# Shaping a nanobody against a HigA antidote protein

A methionine projects from a helix at the site considered here, with leucines and an isoleucine nearby and charged residues around the rim. The target is a bacterial HigA family protein, the antidote of an addiction module, and the binder is a 112-residue nanobody. Every structure and every effect on binding below comes from computation, with no experimental measurement behind it.

Target sequence: MIHEPLHPGEIIKELCINATGLTVTQVAKKLGVDRTTFSRLINGHAGISPEMAVRLSIALETPAAMWMNLQRDFDLYKAEKRRKKLRVEKITQAAA

Starting nanobody: EVQLVESGGGLVQAGGSLRLSCVASGINSNLDFMAWYRQPPGNERDWVATIVKRSPNYADSVKGRFTVSRDNAKNTLYLQMNSLEPEDTATYYCWDMLRRIWGQGTLVTVSS

Structure prediction before any mutation:
């Protein structure tokens, strides 16, 4: 698909695991979260919450807003793929 | 050993444009996880832009005026800065997110 954004979990895995050689358990500890919570995040079973964005920003010295934007772009892309299936009418002013 | 060298800074009038370059030198540079930061005189470093794979992101203060890009063949990261304002005056740094290394910086001065 053209213009498909990367899943945010894939990006986190690259920066936290692949680039460092640390284990899932080690990174979860550094982030201050359960191993399961982090595992779900990097495997695409959970999105980046605002709290997780802050944790990532501290750990990776990245802007928290970047993480929220990545998650937003991914979520919006998925929702837009269903545009033609949405039954929505334009909201207009009531007739005078 | 990877090193980042910024260039393209200088003095420009308000409303003008500049393009900054960040050349990565070293054996195997990967520019998929890069950022621009700036440090105004007497202030902390502030985030300007990131480029993660093909996904650019911008601070609100520069959105619509600045564009980050890269040329992998030249191992160079760019920051195109348009409609410059005096508040954009700062030393601009590139940062490699994978390797956690900073460039030396290039000074941009925007005068009225």
């Amino acid at each position: 698909m053209i213009h498909e954004p990367l899943h945010p979990g894939e990006i986190i895995k690259e920066l936290c695991i692949n680039a460092t050689g640390l284990t899932v358990t080690q990174v979860a500890k550094k982030l201050g979260v359960d191993r399961t919570t982090f595992s779900r995040l990097i495997n695409g079973h959970a999105g980046i919450s605002p709290e997780m964005a802050v944790r990532l920003s501290i750990a990776l010295e990245t802007p928290a807003a970047m993480w929220m934007n990545l998650q937003r772009d991914f979520d919006l892309y998925k929702a837009e793929k269903r545009r033609k299936k949405l039954r929505v009418e334009k909201i207009t002013q009531a007739a005078a | 050993e990877v090193q980042l060298v910024e260039s393209g800074g200088g003095l420009v009038q308000a409303g003008g444009s500049l393009r900054l370059s960040c050349v990565a030198s070293g054996i195997n540079s990967n520019l998929d996880f890069m950022a621009w930061y700036r440090q105004p005189p007497g202030n902390e470093r502030d985030w300007v832009a990131t480029i993660v794979k093909r996904s650019p992101n911008y601070a609100d203060s520069v959105k619509g005026r600045f564009t980050v890009s890269r040329d992998n063949a030249k191992n160079t990261l760019y920051l195109q800065m348009n409609s410059l304002e005096p508040e954009d005056t700062a030393t601009y740094y590139c940062w490699d997110m994978l390797r956690r290394i900073w460039g030396q910086g290039t000074l941009v001065t925007v005068s009225s």

Numbering runs sequentially along each chain, without an antibody numbering scheme. At the start, the binder's CDR2 lies against target L6, I11, M66 and N69. F33 in CDR1 rests on target E14 and L15, while CDR3 reaches target L15, A59 through T62, and M66. Each candidate carries swaps in the binder and is compared with the baseline, the best design so far.

## CDR2 and the target's central helix

Together, V52->G, S55->K and N57->G are predicted to disfavor binding strongly. In the baseline, V52 touches target I11, S55 grazes target L70, and N57 hydrogen-bonds to target N69. The candidate has no reliable bound position. Two glycines may strip away contact and loosen the loop, but the effects cannot be separated.

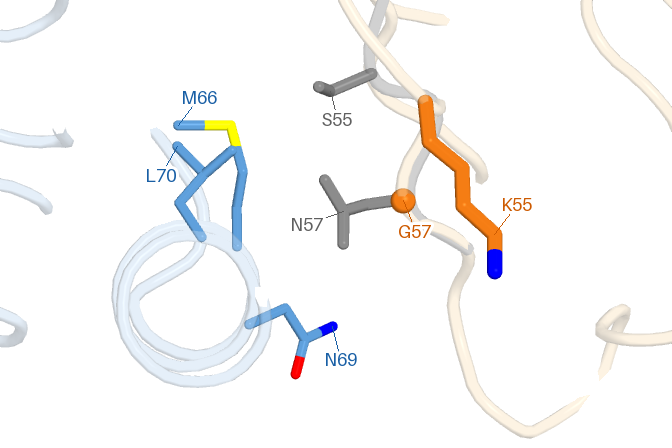
N57->G and S55->K, overlaid on the earlier design's pose near target M66, N69 and L70, with old side chains gray, new ones orange and target residues blue. The close-ups each come from a single predicted structure, whose polar contacts are dashed; the discussion ignores those that don't recur across predictions.

The candidate with V52->L and S55->Q is a stronger binder in the model. Leucine keeps valine's contact with target I11 and also reaches M66 and L70, spanning a hydrophobic patch. Glutamine extends to target P5 and hydrogen-bonds to the backbone of L6, while the binder's N57 gains contact with target M66. Longer reach plausibly helps at both positions, and the pair enters the baseline.

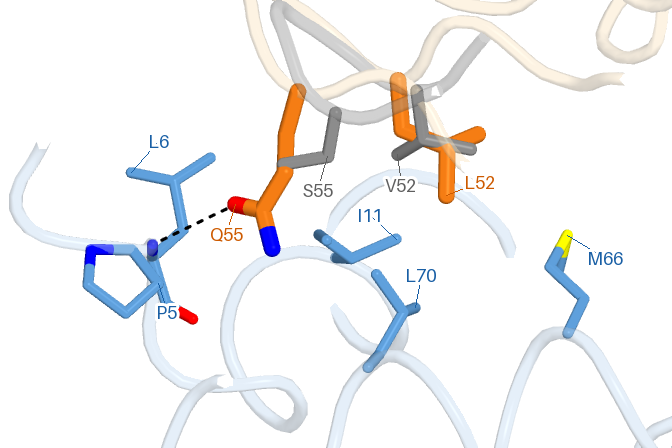
V52->L and S55->Q with target P5, L6, I11, M66 and L70.

Combining N57->W, Y58->H and W95->T sharply lowers predicted affinity. Previously, N57 hydrogen-bonds to target M66 and N69, the Y58 backbone bonds to target N69, and W95 skims target E61. No convincing complex is modelled afterward. Tryptophan may crowd the helix, though either other swap could be responsible.

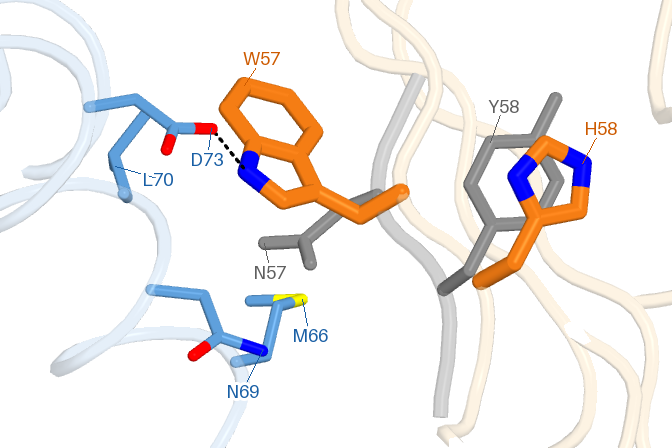
N57->W and Y58->H with target M66, N69, L70 and D73.

Carrying Y58->K, the binder is predicted to be weaker than the baseline. The backbone hydrogen bond to target N69 survives, so the contacts do not explain the loss. The tyrosine ring may support the binder's own structure.

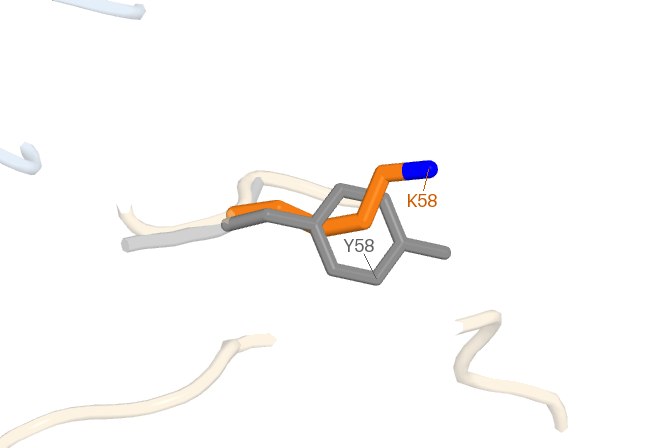
Y58->K, with no target residue close enough to draw.

Against the baseline, R54->L, Q55->H and N57->Y confer essentially no change in computed binding. Position 54 loses a faint touch on target H3, and histidine at 55 bonds to the backbone of target E4 instead of L6. Tyrosine trades asparagine's hydrogen bonds for contact across target M66, N69 and L70, while the binder's L52 shifts from target I11 and L70 to L6. Gains and losses seem to cancel, and the baseline stands.

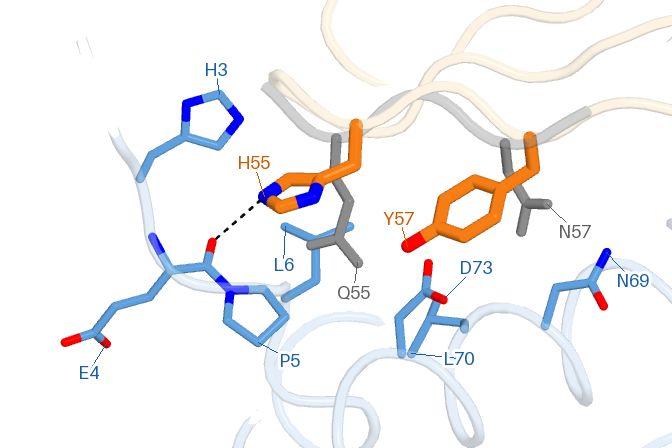
N57->Y and Q55->H with target H3, E4, P5, L6, N69, L70 and D73.

K53->E with Y58->L is expected to disfavor binding. Position 53 still lies against target L6, but its salt bridge to target E14 disappears, and like charges may now repel. Position 58 also loses its backbone bond to target N69, so charge reversal cannot take sole blame.

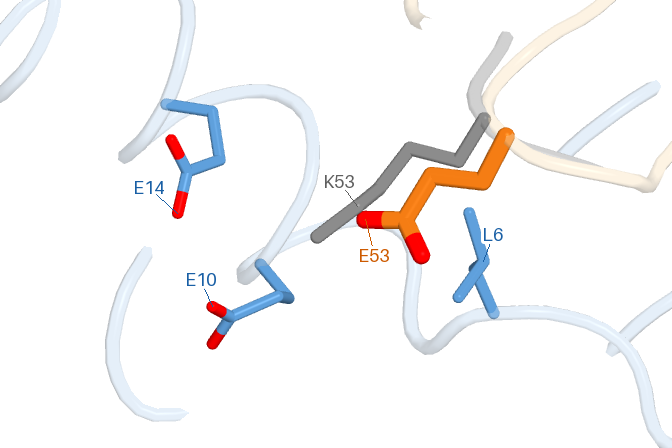
K53->E with target L6, E10 and E14.

## The surface around target P63 and N69

As a variant of the baseline, T50->F is a stronger predicted binder. Threonine meets only target M66, whereas phenylalanine covers T62, P63 and M66. An aromatic face suits proline and methionine, which probably explains the gain. The binder's M97 releases target M66, and its R54 now lies on target L6 and bonds to the E4 backbone. F50 is carried forward.

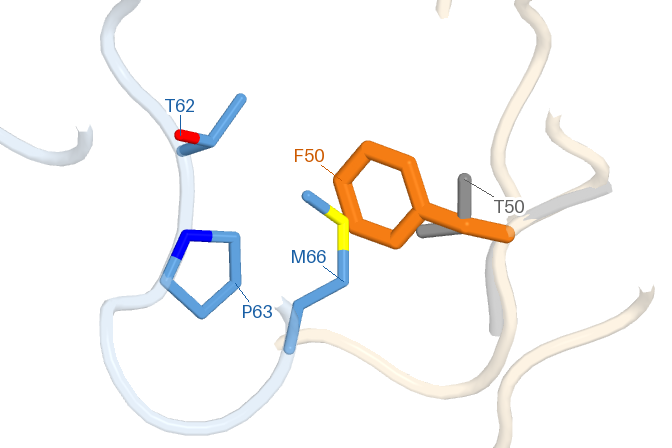
T50->F with target T62, P63 and M66.

N57->T leaves modelled affinity about where it was. Threonine retains a hydrogen bond to target N69 but gives up asparagine's contacts with target M66, which therefore appear dispensable. The baseline keeps N57.

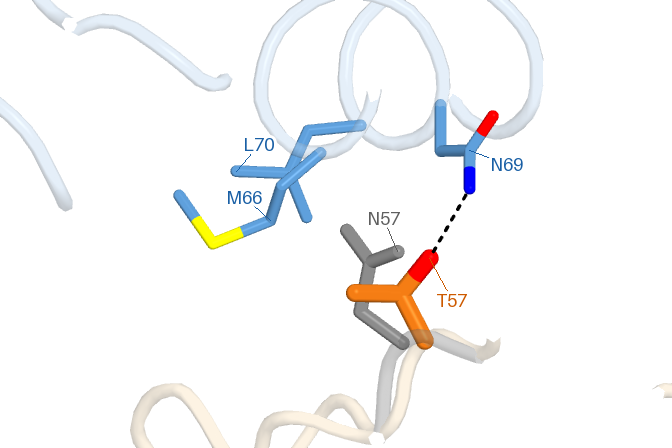
N57->T with target M66, N69 and L70.

With F50->N, R54->W and W95->L, the binder is predicted to fall below the baseline. Asparagine keeps only target M66 of the three residues under the ring, and leucine at 95 loses target T62. Tryptophan at 54 preserves the contacts with target E4 and L6 but not H3. Thinner coverage around target T62 and P63 is a plausible cause.

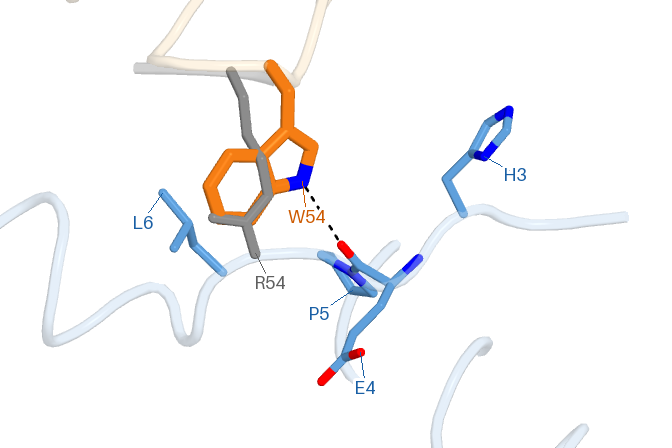
R54->W with target H3, E4, P5 and L6.

N57->T paired with L98->H brings no appreciable change in predicted binding. Threonine again holds only its bond to target N69, and histidine, like leucine, merely brushes target L15 and A19. The pair is not adopted.

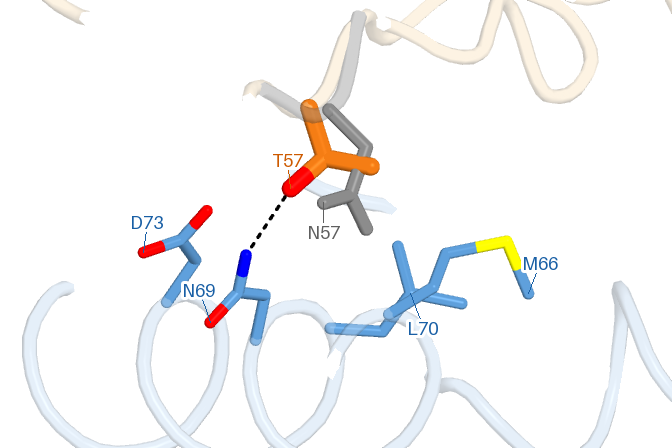
N57->T with target M66, N69, L70 and D73.

Y58->F has a roughly neutral influence on computed binding, and tyrosine stays. The backbone bond to target N69 persists, as it does with lysine. Comparing the two suggests that the ring matters and its hydroxyl does not.

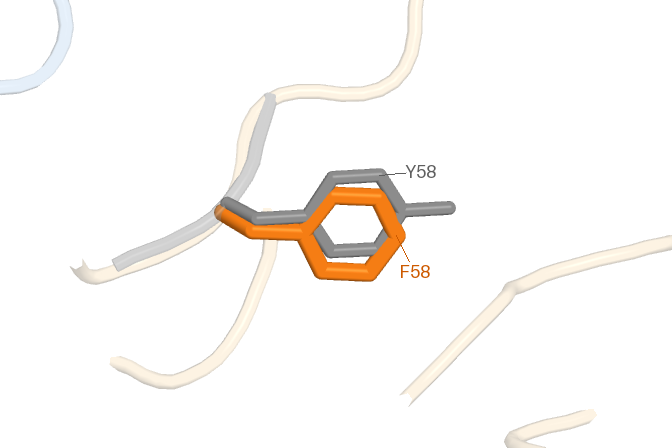
Y58->F, with no target residue close enough to draw.

## The hydrophobic patch and its acidic rim

The candidate bearing L52->P and R100->Y is a far weaker binder in the model. Proline retains target I11 but loses M66 and L70, and the binder's F50 slips off target T62 and P63. Tyrosine gives up arginine's contact with target L60 and its salt bridge to E61. Proline may distort CDR2, although it is not tested alone.

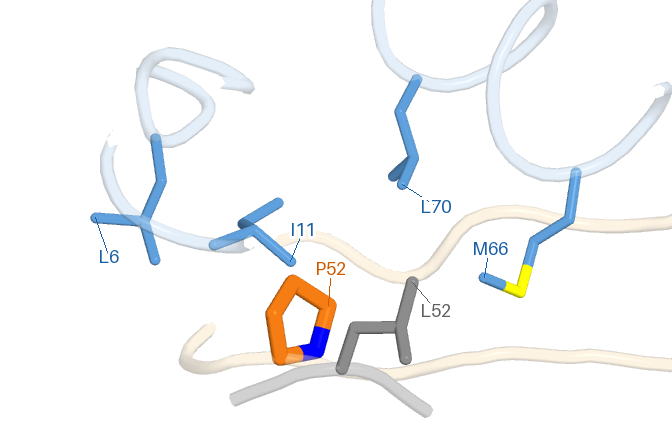
L52->P with target L6, I11, M66 and L70.

F33->I, F50->M and R100->Q greatly lower predicted affinity. Isoleucine only grazes target I11, E14 and L15, where phenylalanine rested on the latter two. Methionine reaches only target M66, and glutamine finds no lasting partner. Losing two aromatic faces probably leaves the hydrophobic surface poorly covered.

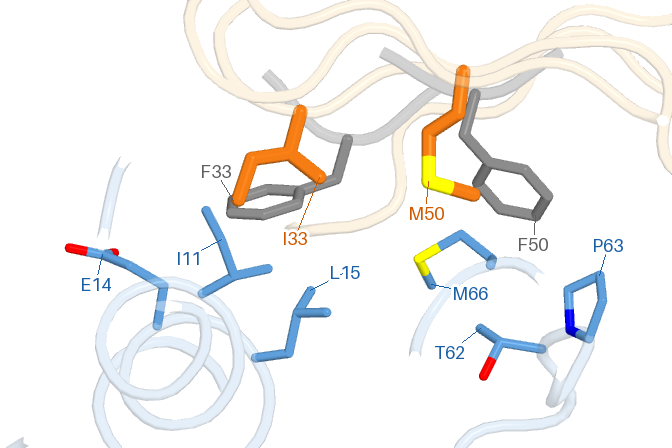
F50->M and F33->I with target I11, E14, L15, T62, P63 and M66.

Carrying R100->M, the binder is predicted to be about as strong as the baseline, which keeps arginine. Methionine lies against target E61 without a salt bridge or contact with L60. This suggests that lost charge at 100 does not itself explain the two preceding outcomes.

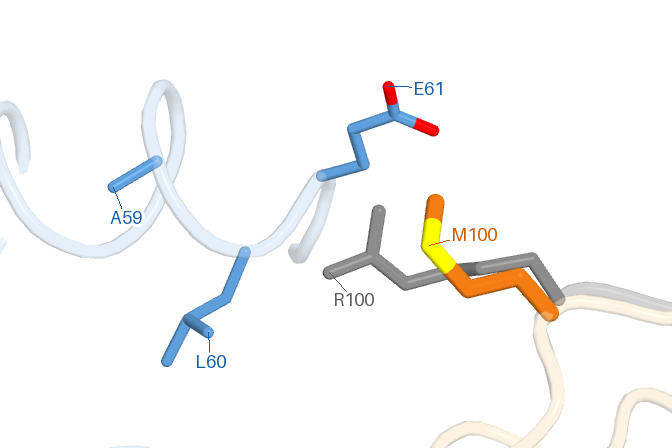
R100->M with target A59, L60 and E61.

Relative to the baseline, F33->L and R54->V confer much diminished binding in the model. Leucine still meets target E14 and L15 and adds I11, but valine loses arginine's hold on target H3, E4 and L6. The binder's F50 also loses target T62, and its Y58 loses the bond to target N69. The disturbance seems to spread beyond the swapped positions.

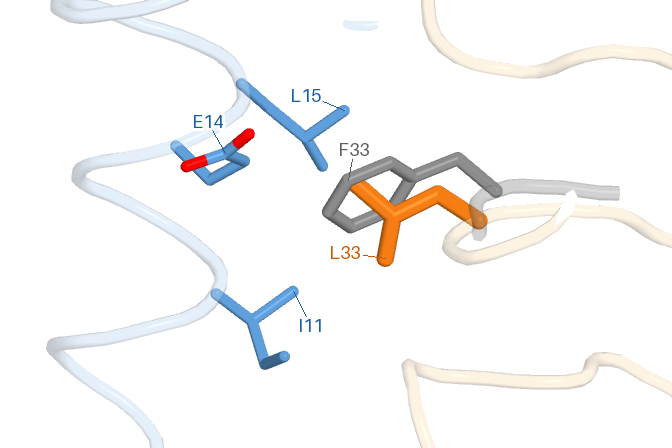
F33->L with target I11, E14 and L15.

Q55->F, W95->K and M97->S are predicted to disfavor binding heavily. Phenylalanine touches target L6 but cannot supply glutamine's hydrogen bond, and it loses P5. Lysine exchanges contact with target T62 for a bond to the E61 backbone, while serine abandons target L15 and T62. The new polar bond apparently fails to repay these losses.

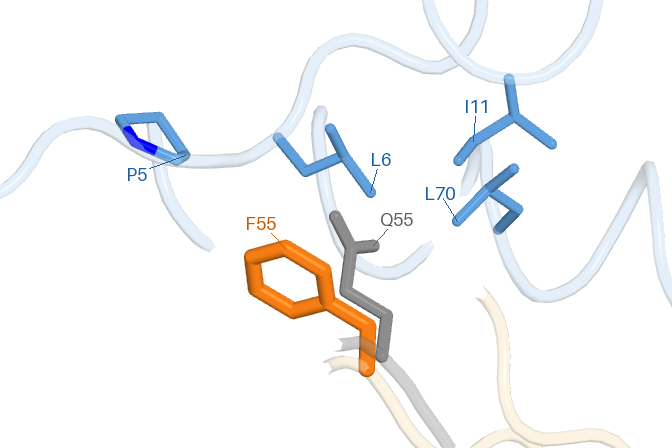
Q55->F with target P5, L6, I11 and L70.

## The edges of the site

On its own, L98->H gives an about equally effective predicted binder and is not retained. Both side chains skim target L15 and A19, and histidine also skims E14. Such marginal contact probably makes the position tolerant.

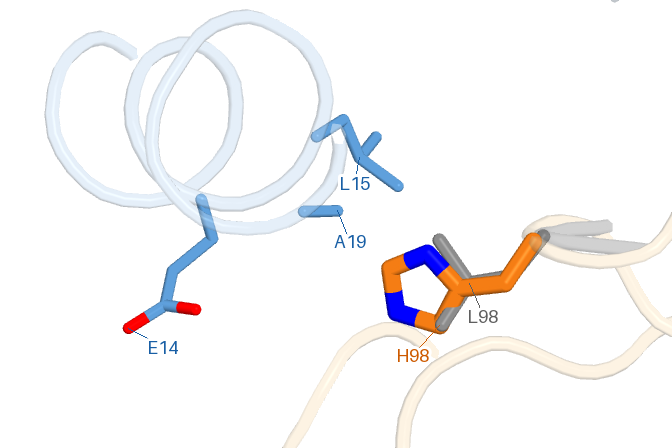
L98->H with target E14, L15 and A19.

F33->Y with Y58->D lowers computed affinity steeply. Tyrosine keeps target E14 and L15 and adds I11, so its contacts reveal no defect. Aspartate removes the ring at 58 and loses the backbone bond to target N69. This fits a preference for that ring, though a cost from the new hydroxyl at 33 remains possible.

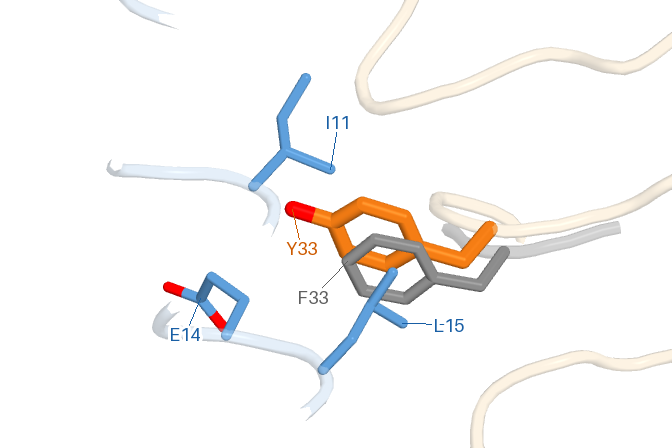
F33->Y with target I11, E14 and L15.

With P56->S, N57->V and L98->H, the binder is predicted to be stronger than the baseline, and all three swaps are kept. Valine replaces asparagine's hydrogen bonds with close contact against target M66, N69 and L70. Serine grazes target D73, where proline had no stable contact, and histidine stays marginal. The binder's W47 and D60 now engage target N69, and its Q55 reaches target I11. Since L98->H is neutral alone, the gain probably arises at 56, 57 or both.

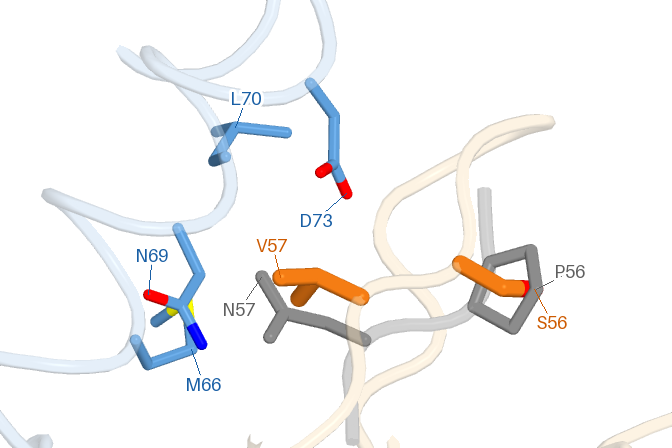
N57->V and P56->S with target M66, N69, L70 and D73.

## What the target asks of a binder

The best design carries T50->F, V52->L, S55->Q, P56->S, N57->V and L98->H, and its predicted binding is far better than that of the start.

Final nanobody: EVQLVESGGGLVQAGGSLRLSCVASGINSNLDFMAWYRQPPGNERDWVAFILKRQSVYADSVKGRFTVSRDNAKNTLYLQMNSLEPEDTATYYCWDMHRRIWGQGTLVTVSS

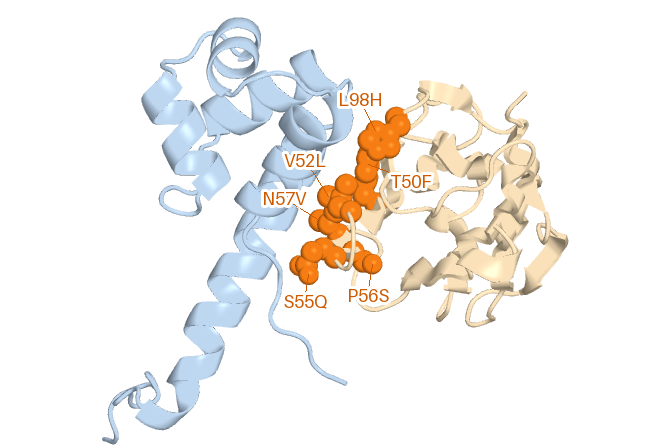
The final complex, with the target pale blue, the binder pale orange and side chains that differ from the start as orange spheres.

The predictions favor hydrophobic cover around target M66. In the binder, that means an aromatic ring at 50 over target T62 and P63, a leucine at 52 spanning target I11, M66 and L70, and a compact valine at 57, although that position tolerates several chemistries. Only F50 is shown to help by itself.

Around this core, the favored design uses long polar side chains at binder positions 54 and 55 to bond to the backbone of target E4 and L6. Framework W47 lies along the helix, and the binder's D60 and K63 form salt bridges with target R72 and D73. The binder's F33, W95 and M97 cover target L15 and T62 and are best retained, though each is changed only in combination.

Binder position 58 appears to need a phenylalanine or tyrosine ring, whereas 98 accepts histidine and 100 accepts methionine. The models argue against lysine at 58 and, less directly, against glycine or proline at 52, smaller side chains at 50, and a negative charge at 53 facing target E14.